# A Helical Minibinder on a DOMON-like Domain

The surface covered by this binder runs from a short helix, along an extended loop, to the neighbouring strands of a DOMON-like domain-containing protein from Sphingomonadaceae. It mixes nonpolar side chains with acidic ones and exposed backbone. All structures and binding effects described here are computed, and none is an experimental finding.

Target sequence: MRLNLQSHPVTPVTAIDKITVEWSMSETGTIWLRYHAEGNVEEVSLPVDLDQSRRMDGLWQNTCFELFLGEPGAERYCEFNFSPSGNWAAYIFDRYRDGMGQLPMSEAPEIYMDFSDTHMALEATLQLPDIWMANELDAGLSAVIETQDGAKSLWALAHPAARPDFHHRDGFTLKMEAAER

Starting binder, 75 residues: RSPDDKRIELILKLLEVAYRQGKAAGIIAEMTIHQLEKIIALVENMENPSETQKKLLEMFKKQLKIKEAEEAANQ

The two are predicted to dock like this:
Amino acid sequence: MRLNLQSHPVTPVTAIDKITVEWSMSETGTIWLRYHAEGNVEEVSLPVDLDQSRRMDGLWQNTCFELFLGEPGAERYCEFNFSPSGNWAAYIFDRYRDGMGQLPMSEAPEIYMDFSDTHMALEATLQLPDIWMANELDAGLSAVIETQDGAKSLWALAHPAARPDFHHRDGFTLKMEAAER
Amino acid sequence: RSPDDKRIELILKLLEVAYRQGKAAGIIAEMTIHQLEKIIALVENMENPSETQKKLLEMFKKQLKIKEAEEAANQ
């Protein structure tokens, strides 16, 4: 399943022309994501961390790929951040931008990057916590692309608000459910 | 592949982009001797390394010699 992200019209035009996301979810709650960006990768600011991959706050301040998950009809949701550095974050919210806490994870997401002059891809594989093992989840997919000049374009499946807002529940337009095979 | 090997592979990919951006030298200066040895081995075992990878390899080897000299001078 391949989806297009849309840049928010109030954010700068950047070196990246197109972002697509492929995804799958297993019956055991394993989510696989591949964010694929096309454009001039040389102009993208990529965070580099030489230390072993770890949970880290503030990843969205630089180039970063994100997944939001909410149960249909519930106010609570979680947010995952995947950095090109290999670092990651997982948060839970009681409601829109409120009640924020760390989402316990049994294991770190696996993050893999591929690059060329004209493409960059981030793959993330993660195991959902048992409390999120619902039949169907509402998902938001988004990206922050920072260029070398410090400008940021904000990409998402949908932009329901006049300002960029990845937490807006109307932007969780993907219905994620386990693939039958 | 071990987690350490996957980490070294990621660092090389990021350095290839950083090299074209003029940022690679600063990152390489922060690498440990272990990381430099692993990344050198990775590139040297490549069948057809790119020109950027060849340039980075030269930089890794230079930095390794610097780090080894610093270690010898300190202890």
């Amino acid at each position: 399943m391949r989806l297009n992200l849309q840049s928010h019209p109030v954010t700068p035009v950047t070196a990246i022309d197109k972002i697509t996301v492929e995804w799958s979810m297993s019956e055991t709650g394993t989510i696989w994501l591949r964010y694929h960006a096309e454009g001039n990768v040389e102009e993208v600011s990529l965070p580099v961390d030489l230390d072993q991959s770890r949970r880290m706050d503030g990843l969205w301040q630089n180039t970063c790929f994100e997944l939001f998950l909410g149960e249909p009809g519930a106010e609570r949701y979680c947010e995952f951040n995947f950095s090109p550095s290999g670092n990651w974050a997982a948060y839970i919210f009681d409601r829109y931008r409120d009640g924020m806490g760390q989402l316990p994870m049994s294991e770190a997401p696996e993050i893999y990057m591929d690059f060329s002059d004209t493409h960059m891809a981030l793959e993330a594989t993660l195991q959902l916590p048992d409390i999120w093992m619902a039949n169907e989840l509402d998902a938001g997919l988004s990206a922050v692309i920072e260029t070398q000049d410090g400008a940021k374009s904000l990409w998402a499946l949908a932009h329901p608000a006049a300002r960029p807002d990845f937490h807006h529940r109307d932007g969780f337009t993907l219905k994620m459910e386990a693939a039958e095979r | 592949r071990s987690p350490d090997d996957k980490r070294i592979e990621l660092i090389l990919k990021l350095l290839e982009v950083a090299y074209r951006q003029g940022k690679a030298a600063g990152i390489i200066a922060e690498m440990t001797i272990h990381q430099l040895e692993k990344i050198i081995a990775l590139v040297e075992n490549m069948e057809n390394p790119s020109e950027t990878q060849k340039k980075l390899l030269e930089m890794f080897k230079k930095q390794l010699k610097i780090k080894e000299a610093e270690e010898a001078a300190n202890q």

The binder's first helix lies across this surface, presenting Leu10, Ile11, Leu14 and Val17 to a nonpolar patch formed by the target's Val41, Leu46, Val48, Leu50, Met113 and Phe115. Its second and third helices reach one side of the site. Each trial modifies the best design so far, called the reference, and substitutions are always in the binder.

## Trial 1. Position 3

With alanine in place of Pro3, the binder is predicted to hold the target about as tightly as the reference does. The proline, near the start of the first helix, has no steady contact, and alanine only grazes the target's Gln52. The position appears peripheral, and proline stays.

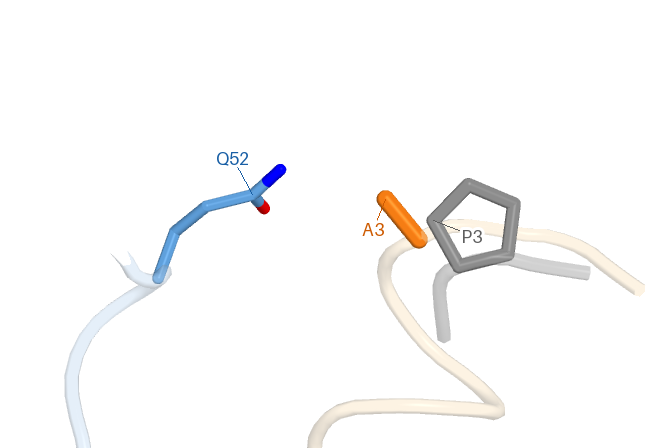
Alanine in place of Pro3 near the target's Gln52, with the old side chain gray, the new one orange and target residues blue. Throughout, dashed lines are the polar contacts of just the one model drawn; a bond that most other predictions lack is treated as absent in the text.

## Trial 2. Position 10

The variant with histidine in place of Leu10, modelled in complex with the target, is seemingly a much stronger binder. Leucine rests against the target's Met113. Histidine keeps that contact, adds one with Ser85 and forms a hydrogen bond to the backbone of Pro84, although the binder's Leu14 loses touch with Leu46. A ring that can both pack and hydrogen-bond probably suits this border between nonpolar and polar surface. This variant becomes the reference.

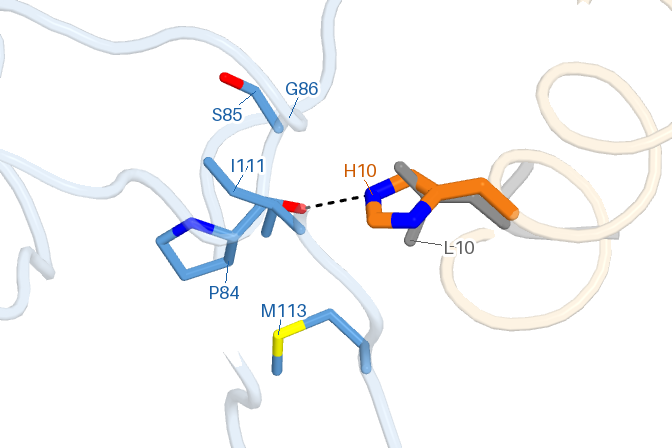
Histidine in place of Leu10, with the target's Pro84, Ser85 and Met113.

## Trial 3. Positions 7 and 31

Lysine in place of Arg7, together with threonine in place of Met31, sends predicted affinity sharply down. In the reference, Arg7 hydrogen-bonds to the target's Ser53 and to the backbone of Asp49, Asp51 and Ser85, while Met31, in a binder loop, lies against Leu50. The variant yields no reliable bound structure, so its contacts cannot be read and neither substitution can be blamed alone. Both are discarded.

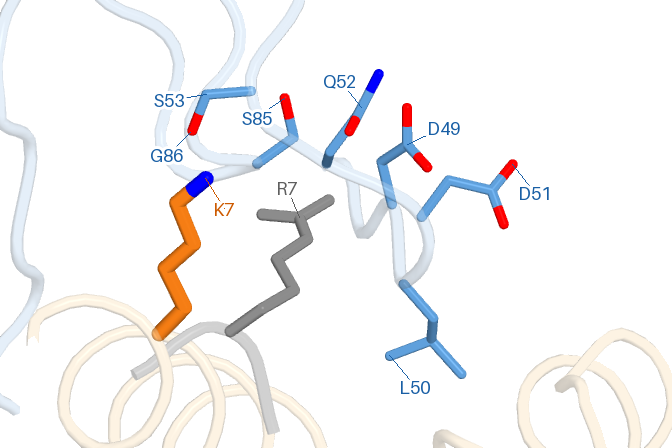
Lysine in place of Arg7, with the target's Asp49, Asp51, Ser53 and Ser85.

## Trial 4. Position 14

Isoleucine in place of Leu14 counts as a heavy loss for predicted binding. Both isomers sit against the target's Val48 and Phe115, so the contacts do not explain the result. Isoleucine branches closer to the backbone and may fit this spot in the first helix less comfortably. Leucine is retained.

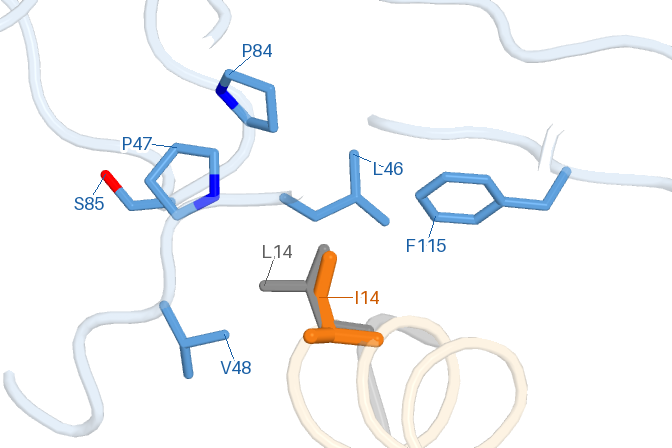
Isoleucine in place of Leu14, with the target's Val48 and Phe115.

## Trial 5. Positions 7 and 30

With lysine in place of Arg7 and lysine in place of Glu30, the binder is expected to grip the target more tightly than the reference does. Lys7 preserves arginine's hydrogen bonds and also leans on the target's Leu50. Residue 30, in the second helix, only brushes Leu50 before and after, though reversing its charge may favor approach to the acidic target loop.

The credit belongs to the pair, which is carried into the new reference. Since lysine can evidently serve at position 7, Thr31 becomes the likelier cause of the loss in trial 3.

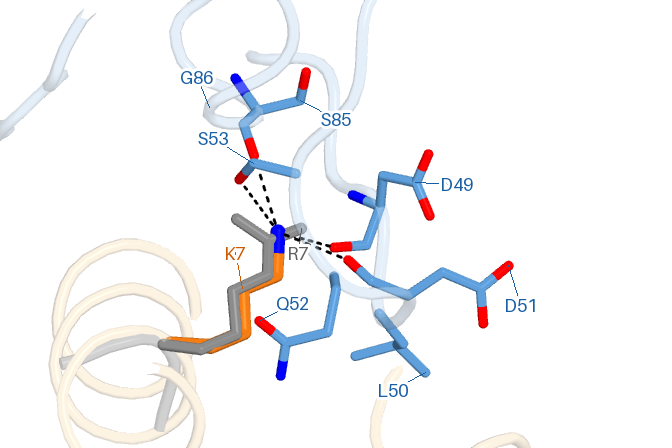
Lysine in place of Arg7, with the target's loop from Asp49 to Ser53 and its Ser85.

## Trial 6. Position 13

Modelled with arginine in place of Lys13, the binder seems neither stronger nor weaker. Either side chain reaches from the first helix to lie against the target's Phe115 and hydrogen-bond to the backbone of Met113. Arginine also touches Tyr112, without evident benefit. The two long, basic residues appear interchangeable here, and lysine stays.

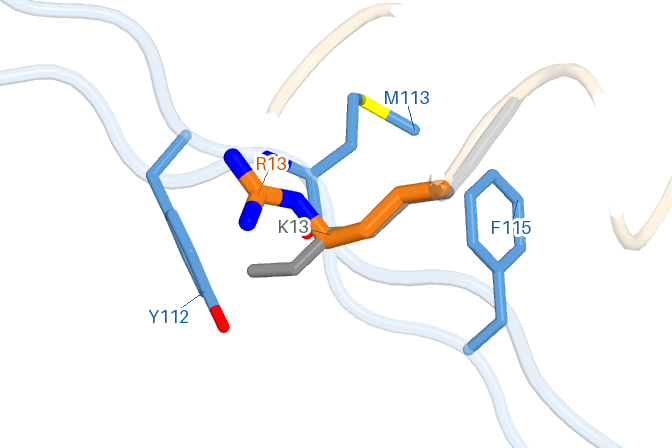
Arginine in place of Lys13, with the target's Tyr112, Met113 and Phe115.

## Trial 7. Position 4

Valine in place of Asp4 leaves predicted affinity essentially flat. Both residues merely skim the target's Gln52 from the start of the first helix. Elsewhere, the hydrogen bond from the binder's Gln21 to the target's Gln148 disappears at no apparent cost. The reference is unchanged.

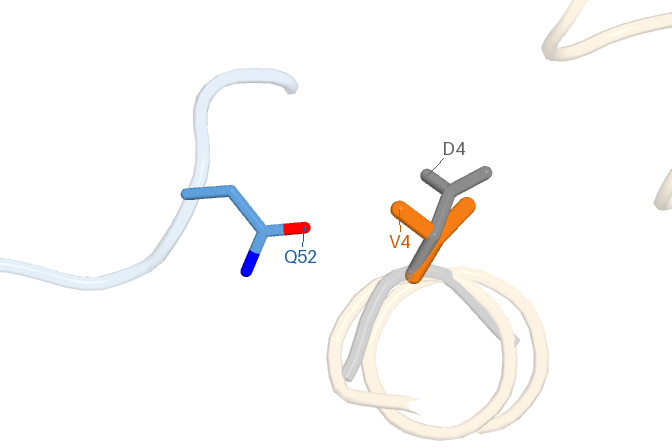
Valine in place of Asp4, beside the target's Gln52.

## Trial 8. Position 11

Valine in place of Ile11 is a setback for computed binding. Each meets the target's Leu50, but valine is a carbon shorter and probably covers it less fully. A new contact between the binder's Lys7 and the target's Asp51 does not make up the difference. Isoleucine is kept.

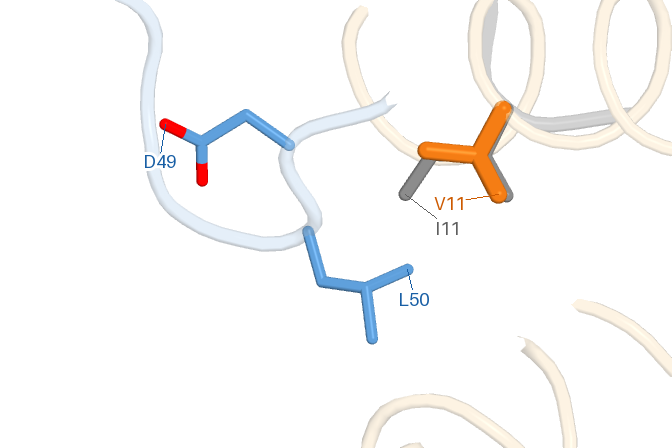
Valine in place of Ile11, with the target's Asp49 and Leu50.

## Trial 9. Position 4

With glutamate in place of Asp4, the predicted hold on the target is much like that of the reference. The longer acid still only grazes the target's Gln52, and the binder's Lys7 slips off Leu50 without a noticeable penalty. Position 4 accepts acidic and nonpolar residues alike, presumably because it scarcely takes part in the interface. Aspartate remains.

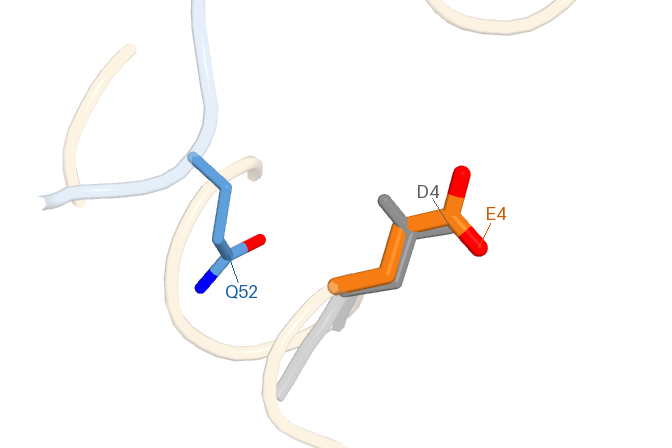
Glutamate in place of Asp4, beside the target's Gln52.

## Trial 10. Position 30

The variant with arginine in place of Lys30 appears no different as a binder in the modelled complex. Arginine settles against the target's Leu50, which lysine only brushes, and keeps the positive charge. Closer contact at this edge seems to add little, so lysine stays.

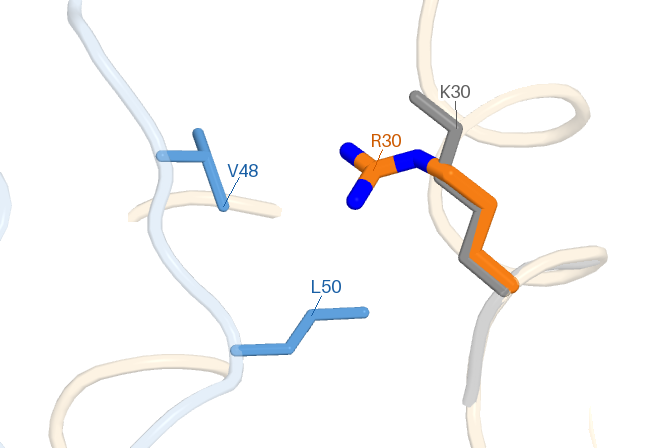
Arginine in place of Lys30, with the target's Val48 and Leu50.

## Trial 11. Positions 14 and 21

Combining isoleucine in place of Leu14 with glutamate in place of Gln21 lowers predicted affinity steeply. No dependable binding arrangement emerges. In the reference, Leu14 meets the target's Val48 and Phe115, while Gln21 rests on Glu42 and hydrogen-bonds to Gln148 and the backbone of Glu42 and Val44.

Glutamate would remove the amide donor and bring a negative charge beside the target's Glu42. However, Ile14 is already very costly alone in trial 4, so glutamate's share is unknown. Neither is adopted.

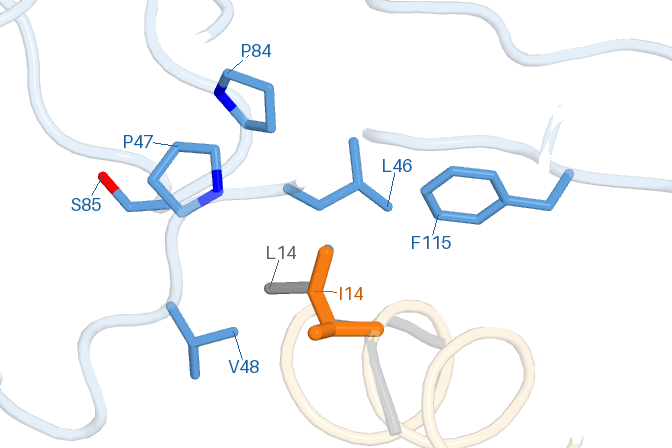
Isoleucine in place of Leu14, with the target's Leu46, Val48 and Phe115.

## Trial 12. Position 27

Phenylalanine in place of Ile27 is a major loss for predicted binding. Isoleucine extends from the second helix onto the target's Val48, whereas the variant cannot be placed on the target with confidence. The larger ring may crowd the interface or disturb the binder's own helices, but no contacts are available to decide. Isoleucine stays.

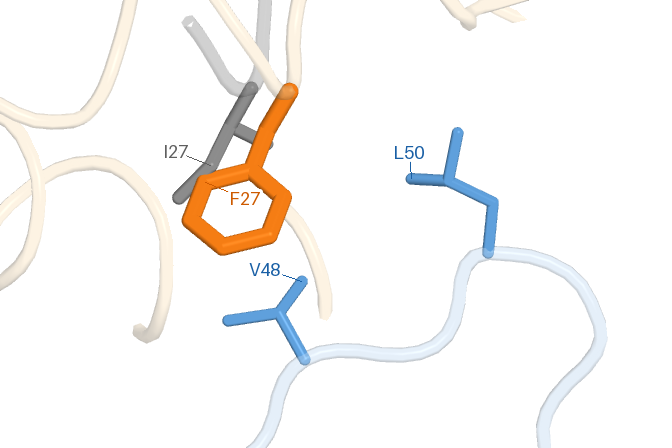
Phenylalanine in place of Ile27, with the target's Val48 and Leu50.

## Trial 13. Position 13

With leucine in place of Lys13, the binder is predicted to hold on far more loosely than the reference does. Leucine still touches the target's Phe115, but its side chain cannot hydrogen-bond to the Met113 backbone as lysine and arginine do.

The change also spreads along the helix. The binder's Lys7 loses Leu50 and its bonds to the backbone of Asp49 and Asp51, and both it and His10 now touch the target's Gln52. A polar tip at position 13 may therefore help keep the helix in register. Lysine is retained.

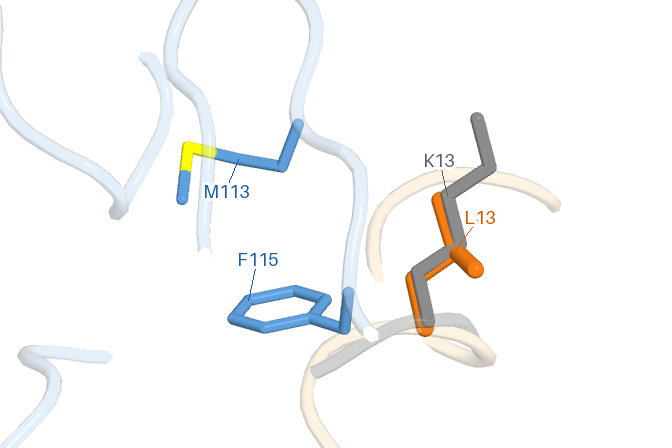
Leucine in place of Lys13, with the target's Met113 and Phe115.

## Trial 14. Position 20

The variant with tyrosine in place of Arg20 is, when modelled, seemingly a much weaker binder. In the reference, arginine lies along the target's Glu42 and forms a salt bridge with it. Tyrosine gives no trustworthy bound structure. Lost charge and the bulk of a rigid ring are both plausible causes, and the substitution is dropped.

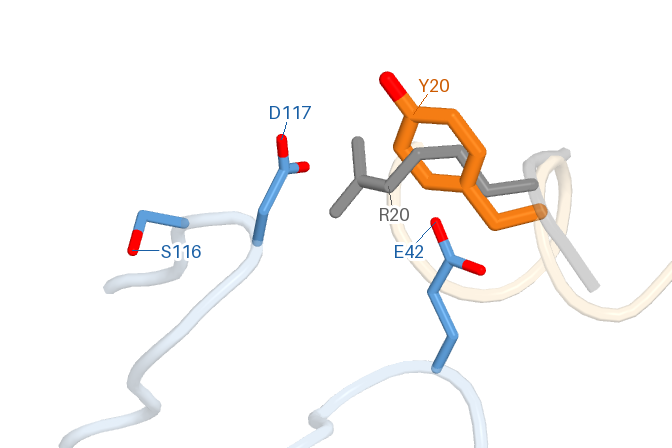
Tyrosine in place of Arg20, with the target's Glu42 and Asp117.

## Trial 15. Position 20

Isoleucine in place of Arg20 brings a large fall in predicted affinity. It remains against the target's Glu42 but cannot form the salt bridge. Farther along the helix, the binder's Lys7 gives up Asp49, Leu50 and Asp51 and engages Gln52 instead, much as in trial 13. Tyrosine and isoleucine differ in shape but are both uncharged, which suggests that the positive charge matters. Arginine stays.

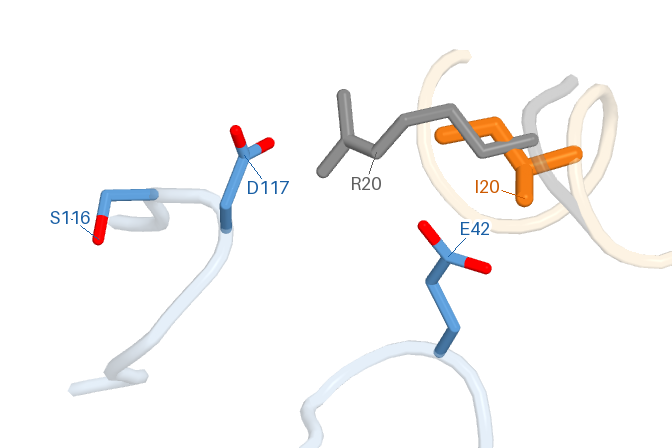
Isoleucine in place of Arg20, with the target's Glu42, Ser116 and Asp117.

## Trial 16. Position 7

Asparagine in place of Lys7 is strongly unfavorable for computed binding. Lysine touches the target's Leu50 and hydrogen-bonds to Ser53 and the backbone of Asp49, Asp51 and Ser85. Asparagine makes only glancing contact with the stretch from Leu50 to Ser53. Short and neutral, it probably lacks the reach and charge that let lysine or arginine engage these oxygen atoms. Lysine is kept.

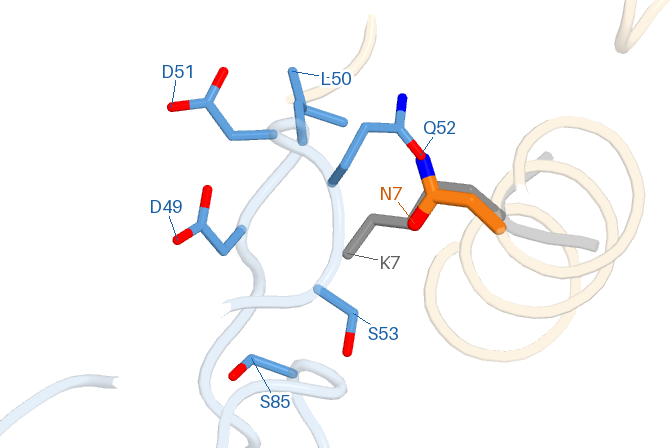
Asparagine in place of Lys7, with the target's loop from Asp49 to Ser53 and its Ser85.

## The resulting design

The best design is the reference set in trial 5, carrying Lys7, His10 and Lys30. It is predicted to bind far better than the starting binder, and its interface is modelled with confidence.

Final binder: RSPDDKKIEHILKLLEVAYRQGKAAGIIAKMTIHQLEKIIALVENMENPSETQKKLLEMFKKQLKIKEAEEAANQ

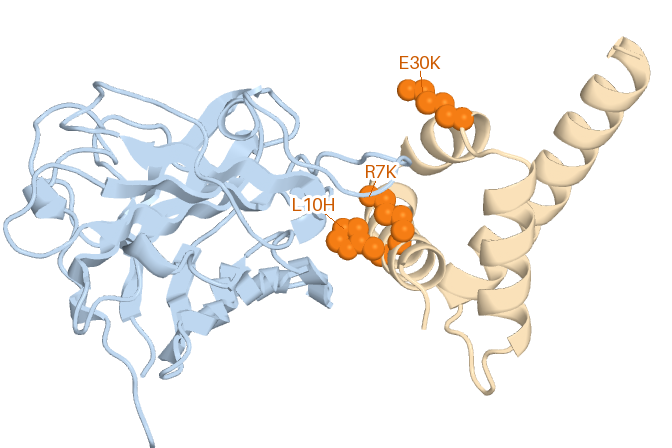
The whole final complex, with the target pale blue, the binder pale orange and side chains that differ from the start as orange spheres.

## What the target asks of a binder

The predictions favor a first helix with a closely fitted nonpolar face. The binder's Ile11 meets the target's Leu50, Leu14 meets Val48 and Phe115, and Ile27 adds support on Val48 from the second helix. Valine at 11, isoleucine at 14 and phenylalanine at 27 are best avoided, since being nonpolar is not enough. Met31 is prudent to keep, although it is never changed alone.

Around this face, the predictions favor polar side chains that reach specific partners. Position 7 suits a long, basic residue for the target's loop backbone, and position 13 suits lysine or arginine for the Met113 backbone. Histidine at 10 combines packing with a bond to the Pro84 backbone, and arginine at 20 pairs with Glu42. The uncharged replacements tried at 7, 13 and 20 all carry large predicted costs.

The binder's Lys6, Val17, Gln21, Lys23 and Gln35 also contact the target, but their separate contributions are untested. Position 30 accepts either lysine or arginine, and positions 3 and 4 tolerate the substitutions tried. Overall, the predictions favor exact nonpolar fit in the middle of the site, bordered by long, positively charged hydrogen-bond donors.